# Designing a nanobody against a LAGLIDADG homing endonuclease

The target, a homing endonuclease LAGLIDADG domain-containing protein from a Hadesarchaea archaeon: MYQKERDWILGYLEAKGSFTLNMVRAKDRLYQNPAFFLSQKEREPLLLLRDLTGWGEVRKVGRLYRWEIRRKREVMMLLEFLEGGFRTPTKRRQYEKWKEAVLQWKQRGRS

The starting nanobody, numbered sequentially along its chain: QVQLVESGGGLVQPGGSLRLSCAASGFIFILHNMGWFRQDPGKEREFVAALDVVEGTTAYADSVKGRFTISRDNAKNTLYLQMNNPKPEDTAVYYCARQKGHDDVGIRSNYAYWGQGTQVTVSS

Predicted structure:
């Protein structure tokens, strides 16, 4: 049950999802705050993804809708969820780069 | 559609035990903060216990700590509340609830999905 739903979501995220690395200044340092976005024309599939996972928010961005996973707690859950799941080399490389940023973010913001 | 169905309520003697169940469907069970709330007539629903899936921890209202235990069976998509040593003040309708997001598990307004409730009556 979990694995079947995970596999379906992974396929969708691999095809349409985007890893982002936002730069945030705190005191005298620059940090990367990773996020995950998925845009498309129809709102309802994004609401389904949010309802199934409990992650993120759905907002309208121009002519598209975008599912945005930005909260640290949810990004860390997403990291575990995605582990080993992507099949294409490009998405695997993007994930691994993003994973490094997530792990650094985890170490920075314990409190 | 998110569905939460409580069962296992009934009459219990003080000092006995009772286990409530909440069958869940319409979402990926292991990814969500869930909890138990209870309500006396004329009052707001109050927090009893919850699971925080991000931290991997449980939280309890002070009034039930050491007596009630929240748990889940991921294979059955079922949340449990084990009620040991119940007291007359534990008499209430018990609700299973799921958060919309991943926020403070002890705050009622963070919960968007609710079951119909199951009555627990502790004889006096």
């Amino acid at each position: 049950m979990y694995q079947k739903e995970r596999d379906w979501i992974l396929g969708y995220l691999e095809a349409k999802g985007s890893f982002t690395l936002n730069m945030v200044r705190a005191k005298d340092r620059l940090y990367q705050n990773p996020a995950f976005f998925l845009s498309q024309k129809e709102r309802e599939p994004l609401l389904l993804l949010r309802d199934l996972t409990g992650w993120g928010e759905v907002r309208k961005v121009g002519r598209l809708y975008r599912w945005e996973i930005r909260r640290k707690r949810e990004v860390m859950m997403l990291l575990e969820f995605l582990e080993g799941g992507f099949r294409t080399p490009t998405k695997r490389r993007q994930y691994e780069k993003w994973k490094e940023a997530v792990l650094q973010w985890k170490q920075r913001g314990r409190s | 559609q998110v569905q939460l169905v409580e069962s296992g309520g009934g009459l219990v003697q003080p000092g006995g035990s009772l286990r409530l169940s909440c069958a869940a469907s319409g979402f990926i069970f292991i990814l969500h903060n869930m909890g138990w709330f209870r309500q006396d007539p004329g009052k707001e629903r109050e927090f009893v216990a919850a699971l925080d899936v991000v931290e991997g921890t449980t939280a309890y209202a002070d009034s039930v700590k050491g007596r009630f235990t929240i748990s889940r069976d991921n294979a059955k998509n079922t949340l449990y509340l084990q009620m040991n040593n119940p007291k007359p003040e534990d008499t209430a309708v018990y609700y299973c609830a799921r958060q919309k997001g991943h926020d403070d598990v002890g705050i009622r307004s963070n919960y968007a999905y609710w079951g119909q409730g199951t009555q627990v009556t502790v004889s006096s």

All structures and binding changes here are computed from a model of each variant's interface, and none is measured.

## 1. I30P

What does I30P do in CDR1? It is predicted to be neutral, so the starting design stays. Pro30 gives up the packing of Ile30 on the target's Tyr2, but the binder's Asn77 now rests there and may compensate.

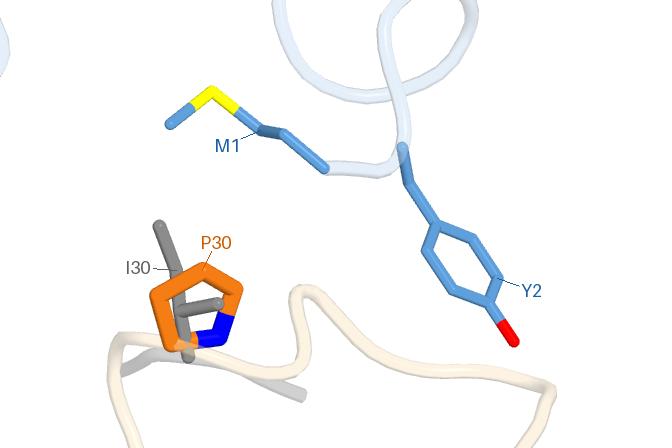
I30P near the target's Met1 and Tyr2, with the old side chain gray, the new one orange and target residues blue. Here and below, any dashes link polar atoms that lie close in one sampled model; a bond that most other predictions lack is treated as absent in the text.

## 2. F27Y+R98S

How does F27Y+R98S, spanning CDR1 and CDR3, fare? The pair is predicted to be harmless, without improving on the start. Tyr27 packs on the target's Leu52, which Phe27 only grazed, while Ser98 loses the arginine's hydrogen bond to the backbone of the target's Asp51. Gain and loss may cancel, or both may matter little.

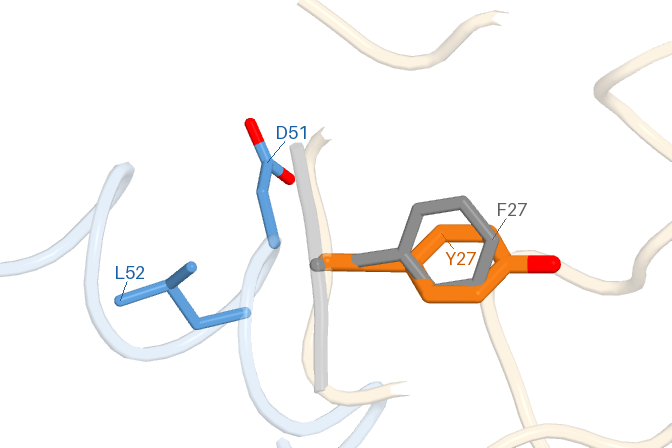
F27Y beside the target's Asp51 and Leu52.

## 3. I28V+V54T+G101L

What follows from I28V+V54T+G101L, one mutation in each CDR? The variant is predicted to bind far more weakly and has no reliable placement. Valine shortens a side chain that lay against the target's Tyr2, Glu5 and Leu52, threonine brings a hydroxyl toward its Arg73 and Met77, and leucine stiffens CDR3. Any of these could be responsible.

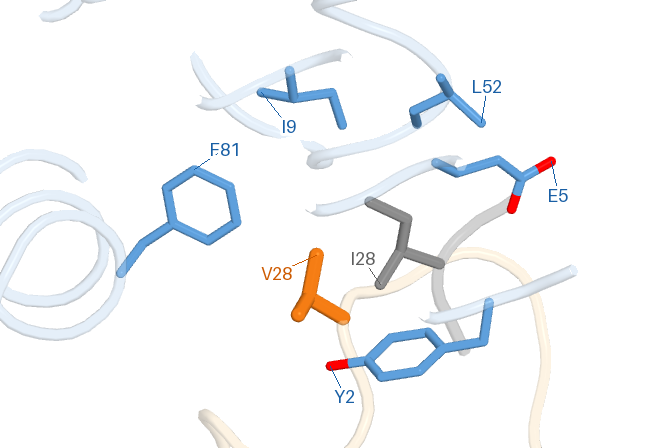
I28V among the target's Tyr2, Glu5, Ile9, Leu52 and Phe81.

## 4. I28L

Does I28L change anything? It is predicted to be neutral and is not kept. Leucine, an isomer of isoleucine, preserves the packing on the target's Tyr2, Glu5 and Leu52, along with the backbone hydrogen bond to Leu52.

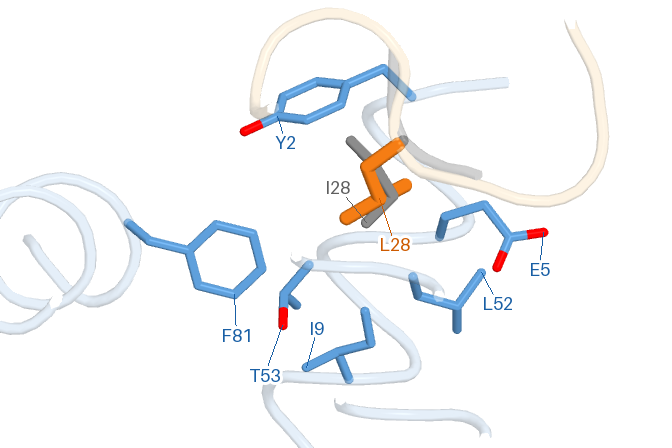
I28L with target residues including Tyr2, Glu5 and Leu52.

## 5. H32F+K100E+H102Y

What is the effect of H32F+K100E+H102Y? Predicted binding is essentially unchanged, and the start remains the best design so far. Phe32 trades a hydrogen bond for broader packing on the target's Leu52, Thr53 and Gly54. Tyr102 hydrogen-bonds to the target's Trp55, and Glu100 removes a positive charge near its Arg50. Possibly offsetting these changes, the binder's Leu31 leaves the target's Met77, and its Asp103 loses a salt bridge to the target's Arg71.

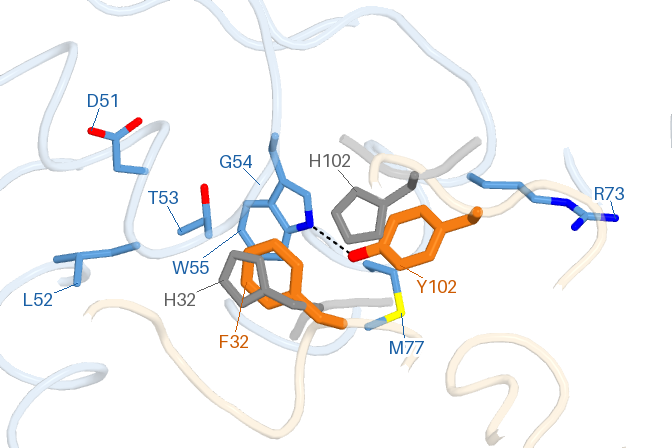
H102Y and H32F with target residues including Leu52, Gly54, Trp55 and Met77.

## 6. H102Y

How does H102Y do alone? It is computed to be unfavorable. His102 hydrogen-bonded to the target's backbone at Gly54 and Arg73 and packed on Met77, whereas the tyrosine variant has no dependable pose. Since variant 5 tolerated this ring, its effect seems to depend on the accompanying residues.

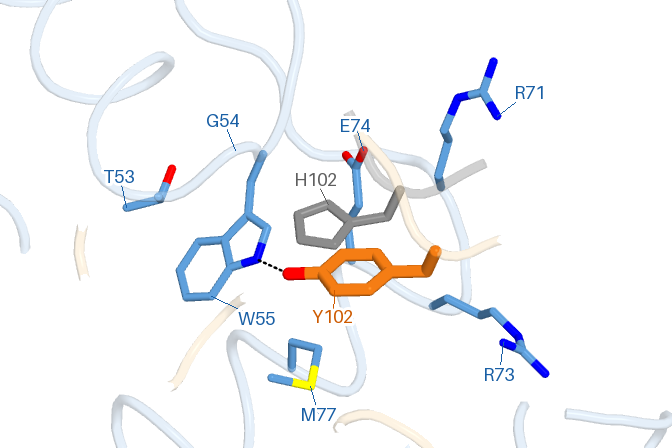
H102Y with target residues including Gly54, Trp55, Arg73 and Met77.

## 7. F27M+H32F

What happens when CDR1 takes F27M+H32F? The variant is predicted to bind more tightly and becomes the best design so far. His32 hydrogen-bonded to the backbone of the target's Leu52 and touched Thr53, while Phe32 covers both and Gly54 too. Met27 makes no lasting contact. The binder also loses Ile28's backbone hydrogen bond and Leu31's contact with the target's Met77. The wider nonpolar coverage may explain the gain, but neither mutation is tested alone.

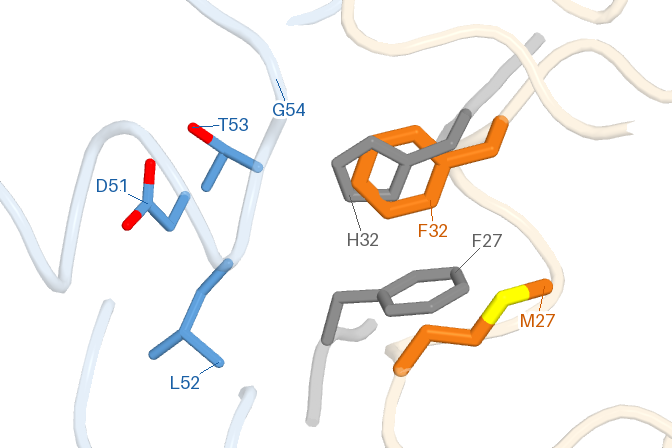
H32F and F27M along the target's Asp51, Leu52, Thr53 and Gly54.

## 8. I30P+D52N

On this new background, how does I30P+D52N fare? It is predicted to be strongly deleterious, with no convincing pose. Asparagine removes the charge that let Asp52, in CDR2, form a salt bridge with the target's Arg73. Proline was tolerated in variant 1, which casts suspicion on D52N, although the backgrounds differ.

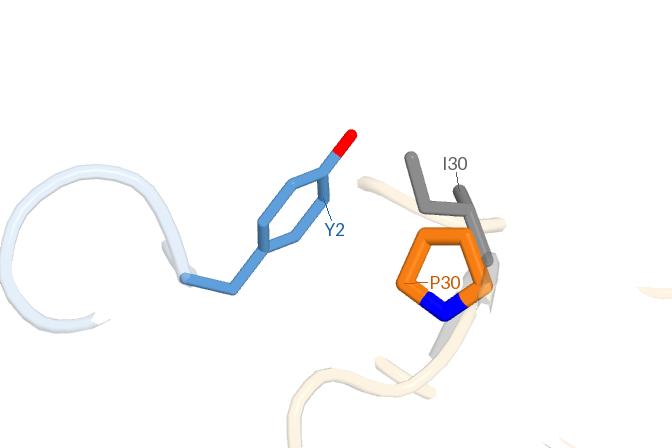
I30P beside the target's Tyr2.

## 9. I30P+V54F+H102Y

What about I30P+V54F+H102Y? This set is predicted to be beneficial, and all three mutations carry forward. Phe54 keeps valine's contacts with the target's Arg73 and Met77 and adds Met76, whose flexible, nonpolar side chain suits an aromatic ring. Tyr102 hydrogen-bonds to the target's Trp55 and packs on Trp55, Arg73, Glu74 and Met77. Pro30 lets go of the target's Tyr2, while the binder's Ile28 reaches Ile9 and regains its backbone hydrogen bond.

The salt bridges from the binder's Asp52 and Asp103 disappear, so the added packing seems to outweigh them, though no single mutation can take the credit. Losing the Asp52 bridge therefore may not fully explain variant 8.

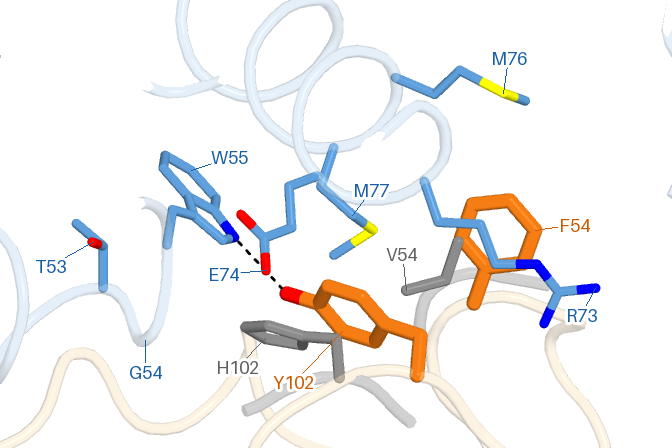
H102Y and V54F with target residues including Trp55, Arg73, Met76 and Met77.

## 10. F54E

How does CDR2 respond to F54E? The mutation is predicted to be very harmful, leaving the nanobody without a clear placement. Glutamate could in principle pair with the target's Arg73, but it replaces a ring that also lay on Met76 and Met77, which are probably poor neighbors for a charge.

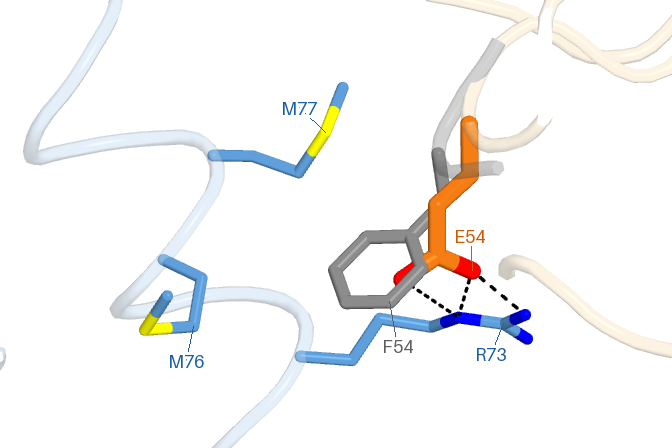
F54E facing the target's Arg73, Met76 and Met77.

## 11. G26R+F54Q

What comes of G26R+F54Q? The pair is computed to be highly unfavorable, and the pose becomes uncertain. Glutamine is uncharged but still polar against the target's methionines. Arginine adds bulk in CDR1 where Gly26 only brushed the target's Asp51 and Leu52. Their effects cannot be separated.

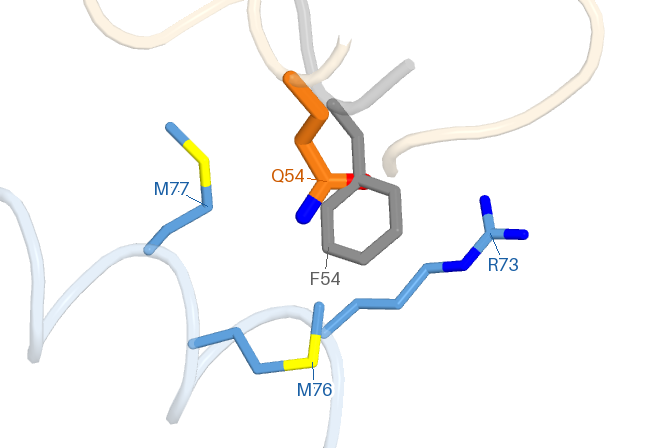
F54Q facing the target's Arg73, Met76 and Met77.

## 12. F32L+F54Y+R98Q

How does F32L+F54Y+R98Q compare with the best design so far? It is predicted to bind much more weakly, and no trustworthy complex emerges. Leucine removes the flat ring over the target's Leu52 to Gly54, and tyrosine adds a hydroxyl near its methionines. Arg98 was by now hardly touching the target, so the two phenylalanine replacements are likelier causes.

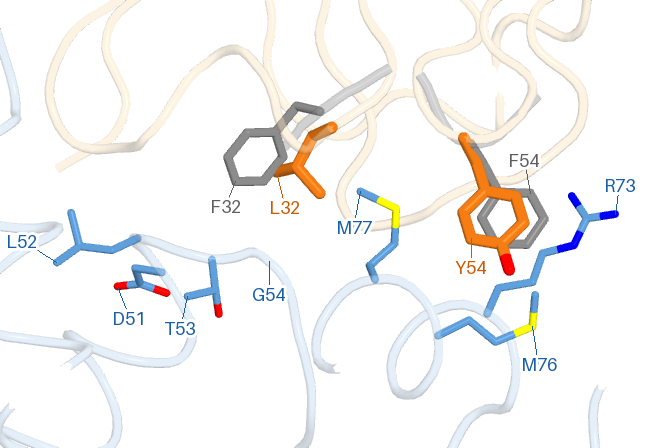
F54Y and F32L, laid onto the earlier design's pose, with target residues including Leu52, Gly54, Met76 and Met77.

## 13. F54W+E55K

What does F54W+E55K do in CDR2? It is predicted to be severely deleterious, with no settled pose. Tryptophan may be too large for the site that Phe54 fills. Lysine, meanwhile, replaces Glu55's salt bridge to the target's Arg73 with a potential repulsion.

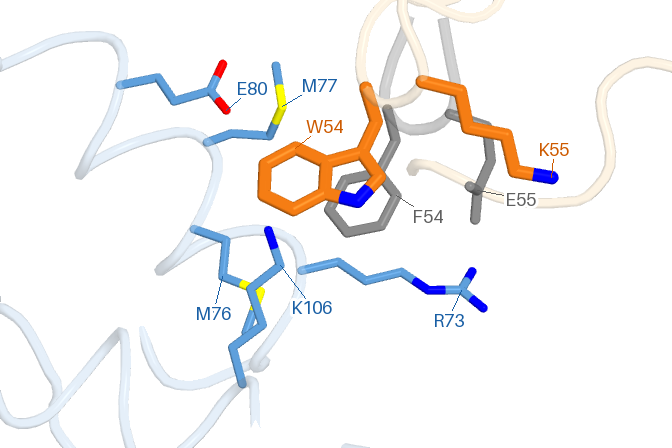
F54W and E55K with target residues including Arg73, Met76 and Met77.

## 14. L31E+F32M

How does CDR1 take L31E+F32M? Much weaker binding is predicted, and the model cannot place the nanobody reliably. Leu31 packed on the target's Thr53, Trp55 and Phe81, a largely hydrophobic patch where a carboxylate is probably costly. Methionine may also cover the target's Leu52 to Gly54 less well than a rigid ring.

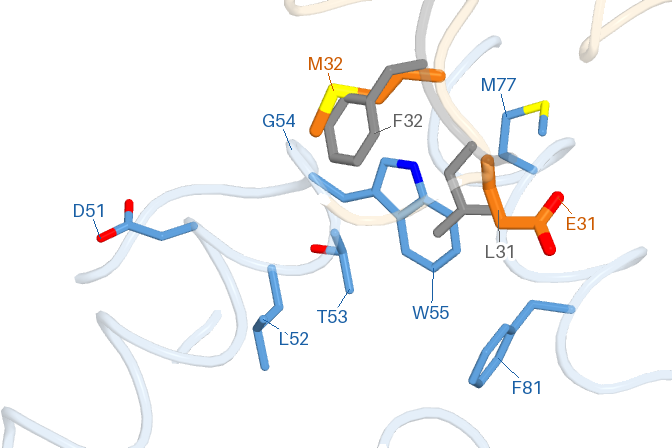
F32M and L31E with target residues including Leu52, Thr53, Trp55 and Phe81.

## 15. F54H

What is the effect of F54H? It is computed to be strongly unfavorable, and the binding mode is left unresolved. Histidine is aromatic but smaller and more polar than phenylalanine. Since valine was tolerated here in earlier designs, the target's Arg73, Met76 and Met77 seem to need a nonpolar partner more than a ring as such.

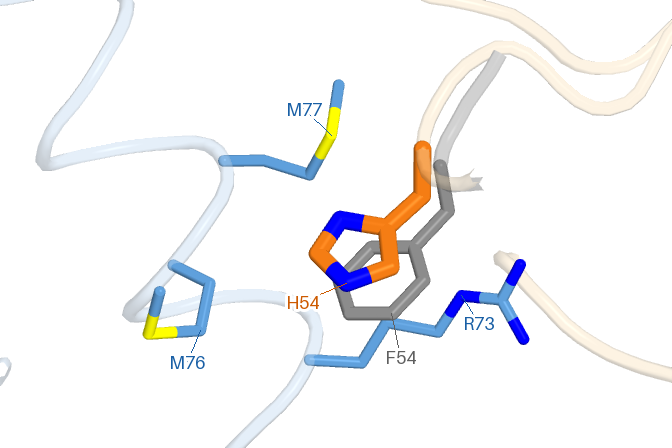
F54H facing the target's Arg73, Met76 and Met77.

## 16. I28G+L31Q+Y102M

Where does I28G+L31Q+Y102M lead? The combination is predicted to be very harmful and yields no credible pose. Glycine removes the side chain lying on the target's Tyr2, Ile9 and Leu52. Glutamine brings polarity to its Trp55 and Phe81, and methionine lacks Tyr102's ring and hydroxyl. With three contact sites altered, the cause cannot be assigned.

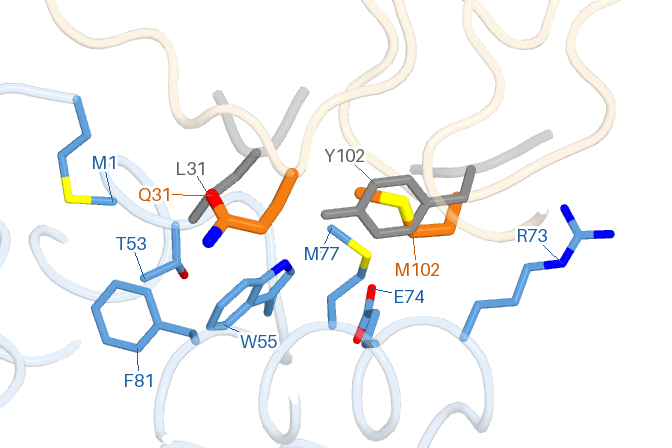
Y102M and L31Q with target residues including Trp55, Arg73, Met77 and Phe81.

## 17. I28L

What does I28L do on the current background? It is predicted to be helpful and is adopted. Leu28 keeps the packing on the target's Tyr2, Ile9 and Leu52 and the backbone hydrogen bond, while adding Glu5 and Phe81. The same mutation was neutral in variant 4, so the intervening changes may have positioned CDR1 to exploit leucine's different branching.

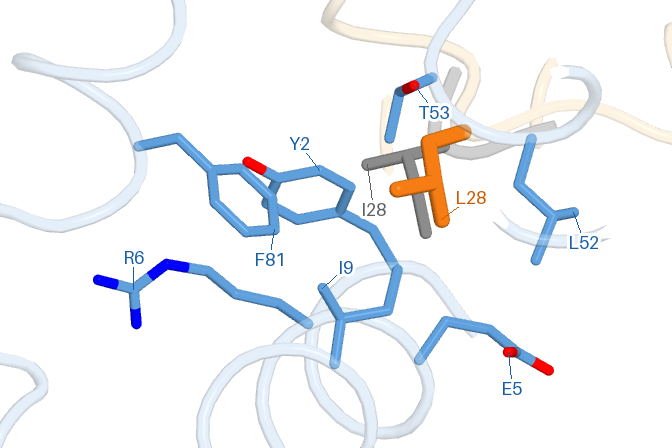
I28L with target residues including Tyr2, Glu5, Ile9, Leu52 and Phe81.

## 18. F32W

How does F32W fare? The variant is predicted to bind far more weakly and is set aside. Trp32 gains a hydrogen bond to the backbone of the target's Leu52 but stops packing on that residue, and the binder's Leu28 loses the target's Phe81. The larger ring may nudge CDR1 out of place, though these modest changes do not fully explain so large a drop.

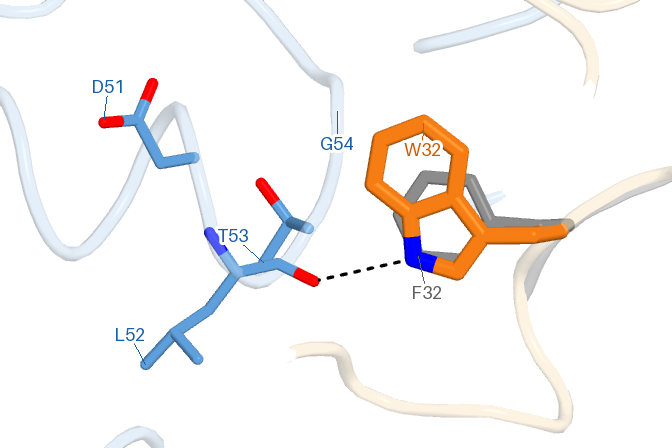
F32W along the target's Asp51, Leu52, Thr53 and Gly54.

## What this target wants

The best design overall is variant 17, which carries F27M+I28L+I30P+H32F+V54F+H102Y. It has a confidently modelled interface and is predicted to bind far more tightly than the start.

Its sequence: QVQLVESGGGLVQPGGSLRLSCAASGMLFPLFNMGWFRQDPGKEREFVAALDVFEGTTAYADSVKGRFTISRDNAKNTLYLQMNNPKPEDTAVYYCARQKGYDDVGIRSNYAYWGQGTQVTVSS

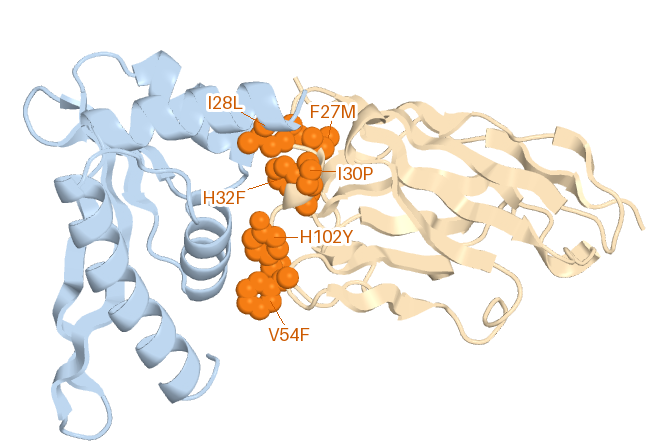
The final complex, with the target pale blue, the binder pale orange and the side chains that differ from the start as orange spheres.

The predictions favor close, mostly nonpolar packing on the target's helices and the loop at Gly54 and Trp55. In CDR1, they favor leucine at 28 against the target's Tyr2, Glu5, Ile9, Leu52 and Phe81, leucine at 31 against its Tyr2, Thr53, Trp55 and Phe81, and phenylalanine at 32 over its Leu52 to Gly54. Positions 27 and 30 appear more forgiving.

In CDR2, they favor phenylalanine at 54 against the target's Arg73, Met76 and Met77, with Glu55 supplying a salt bridge to Arg73. In CDR3, Tyr102 packs and hydrogen-bonds between the target's Trp55 and Arg73, but it is tolerated only in designs that also have Phe32.

The clearest predicted liabilities are glutamate or histidine at binder position 54 and tryptophan at 32. Polar residues at 31, smaller ones at 28 and a positive charge at 55 also look risky, although they appear only alongside other mutations.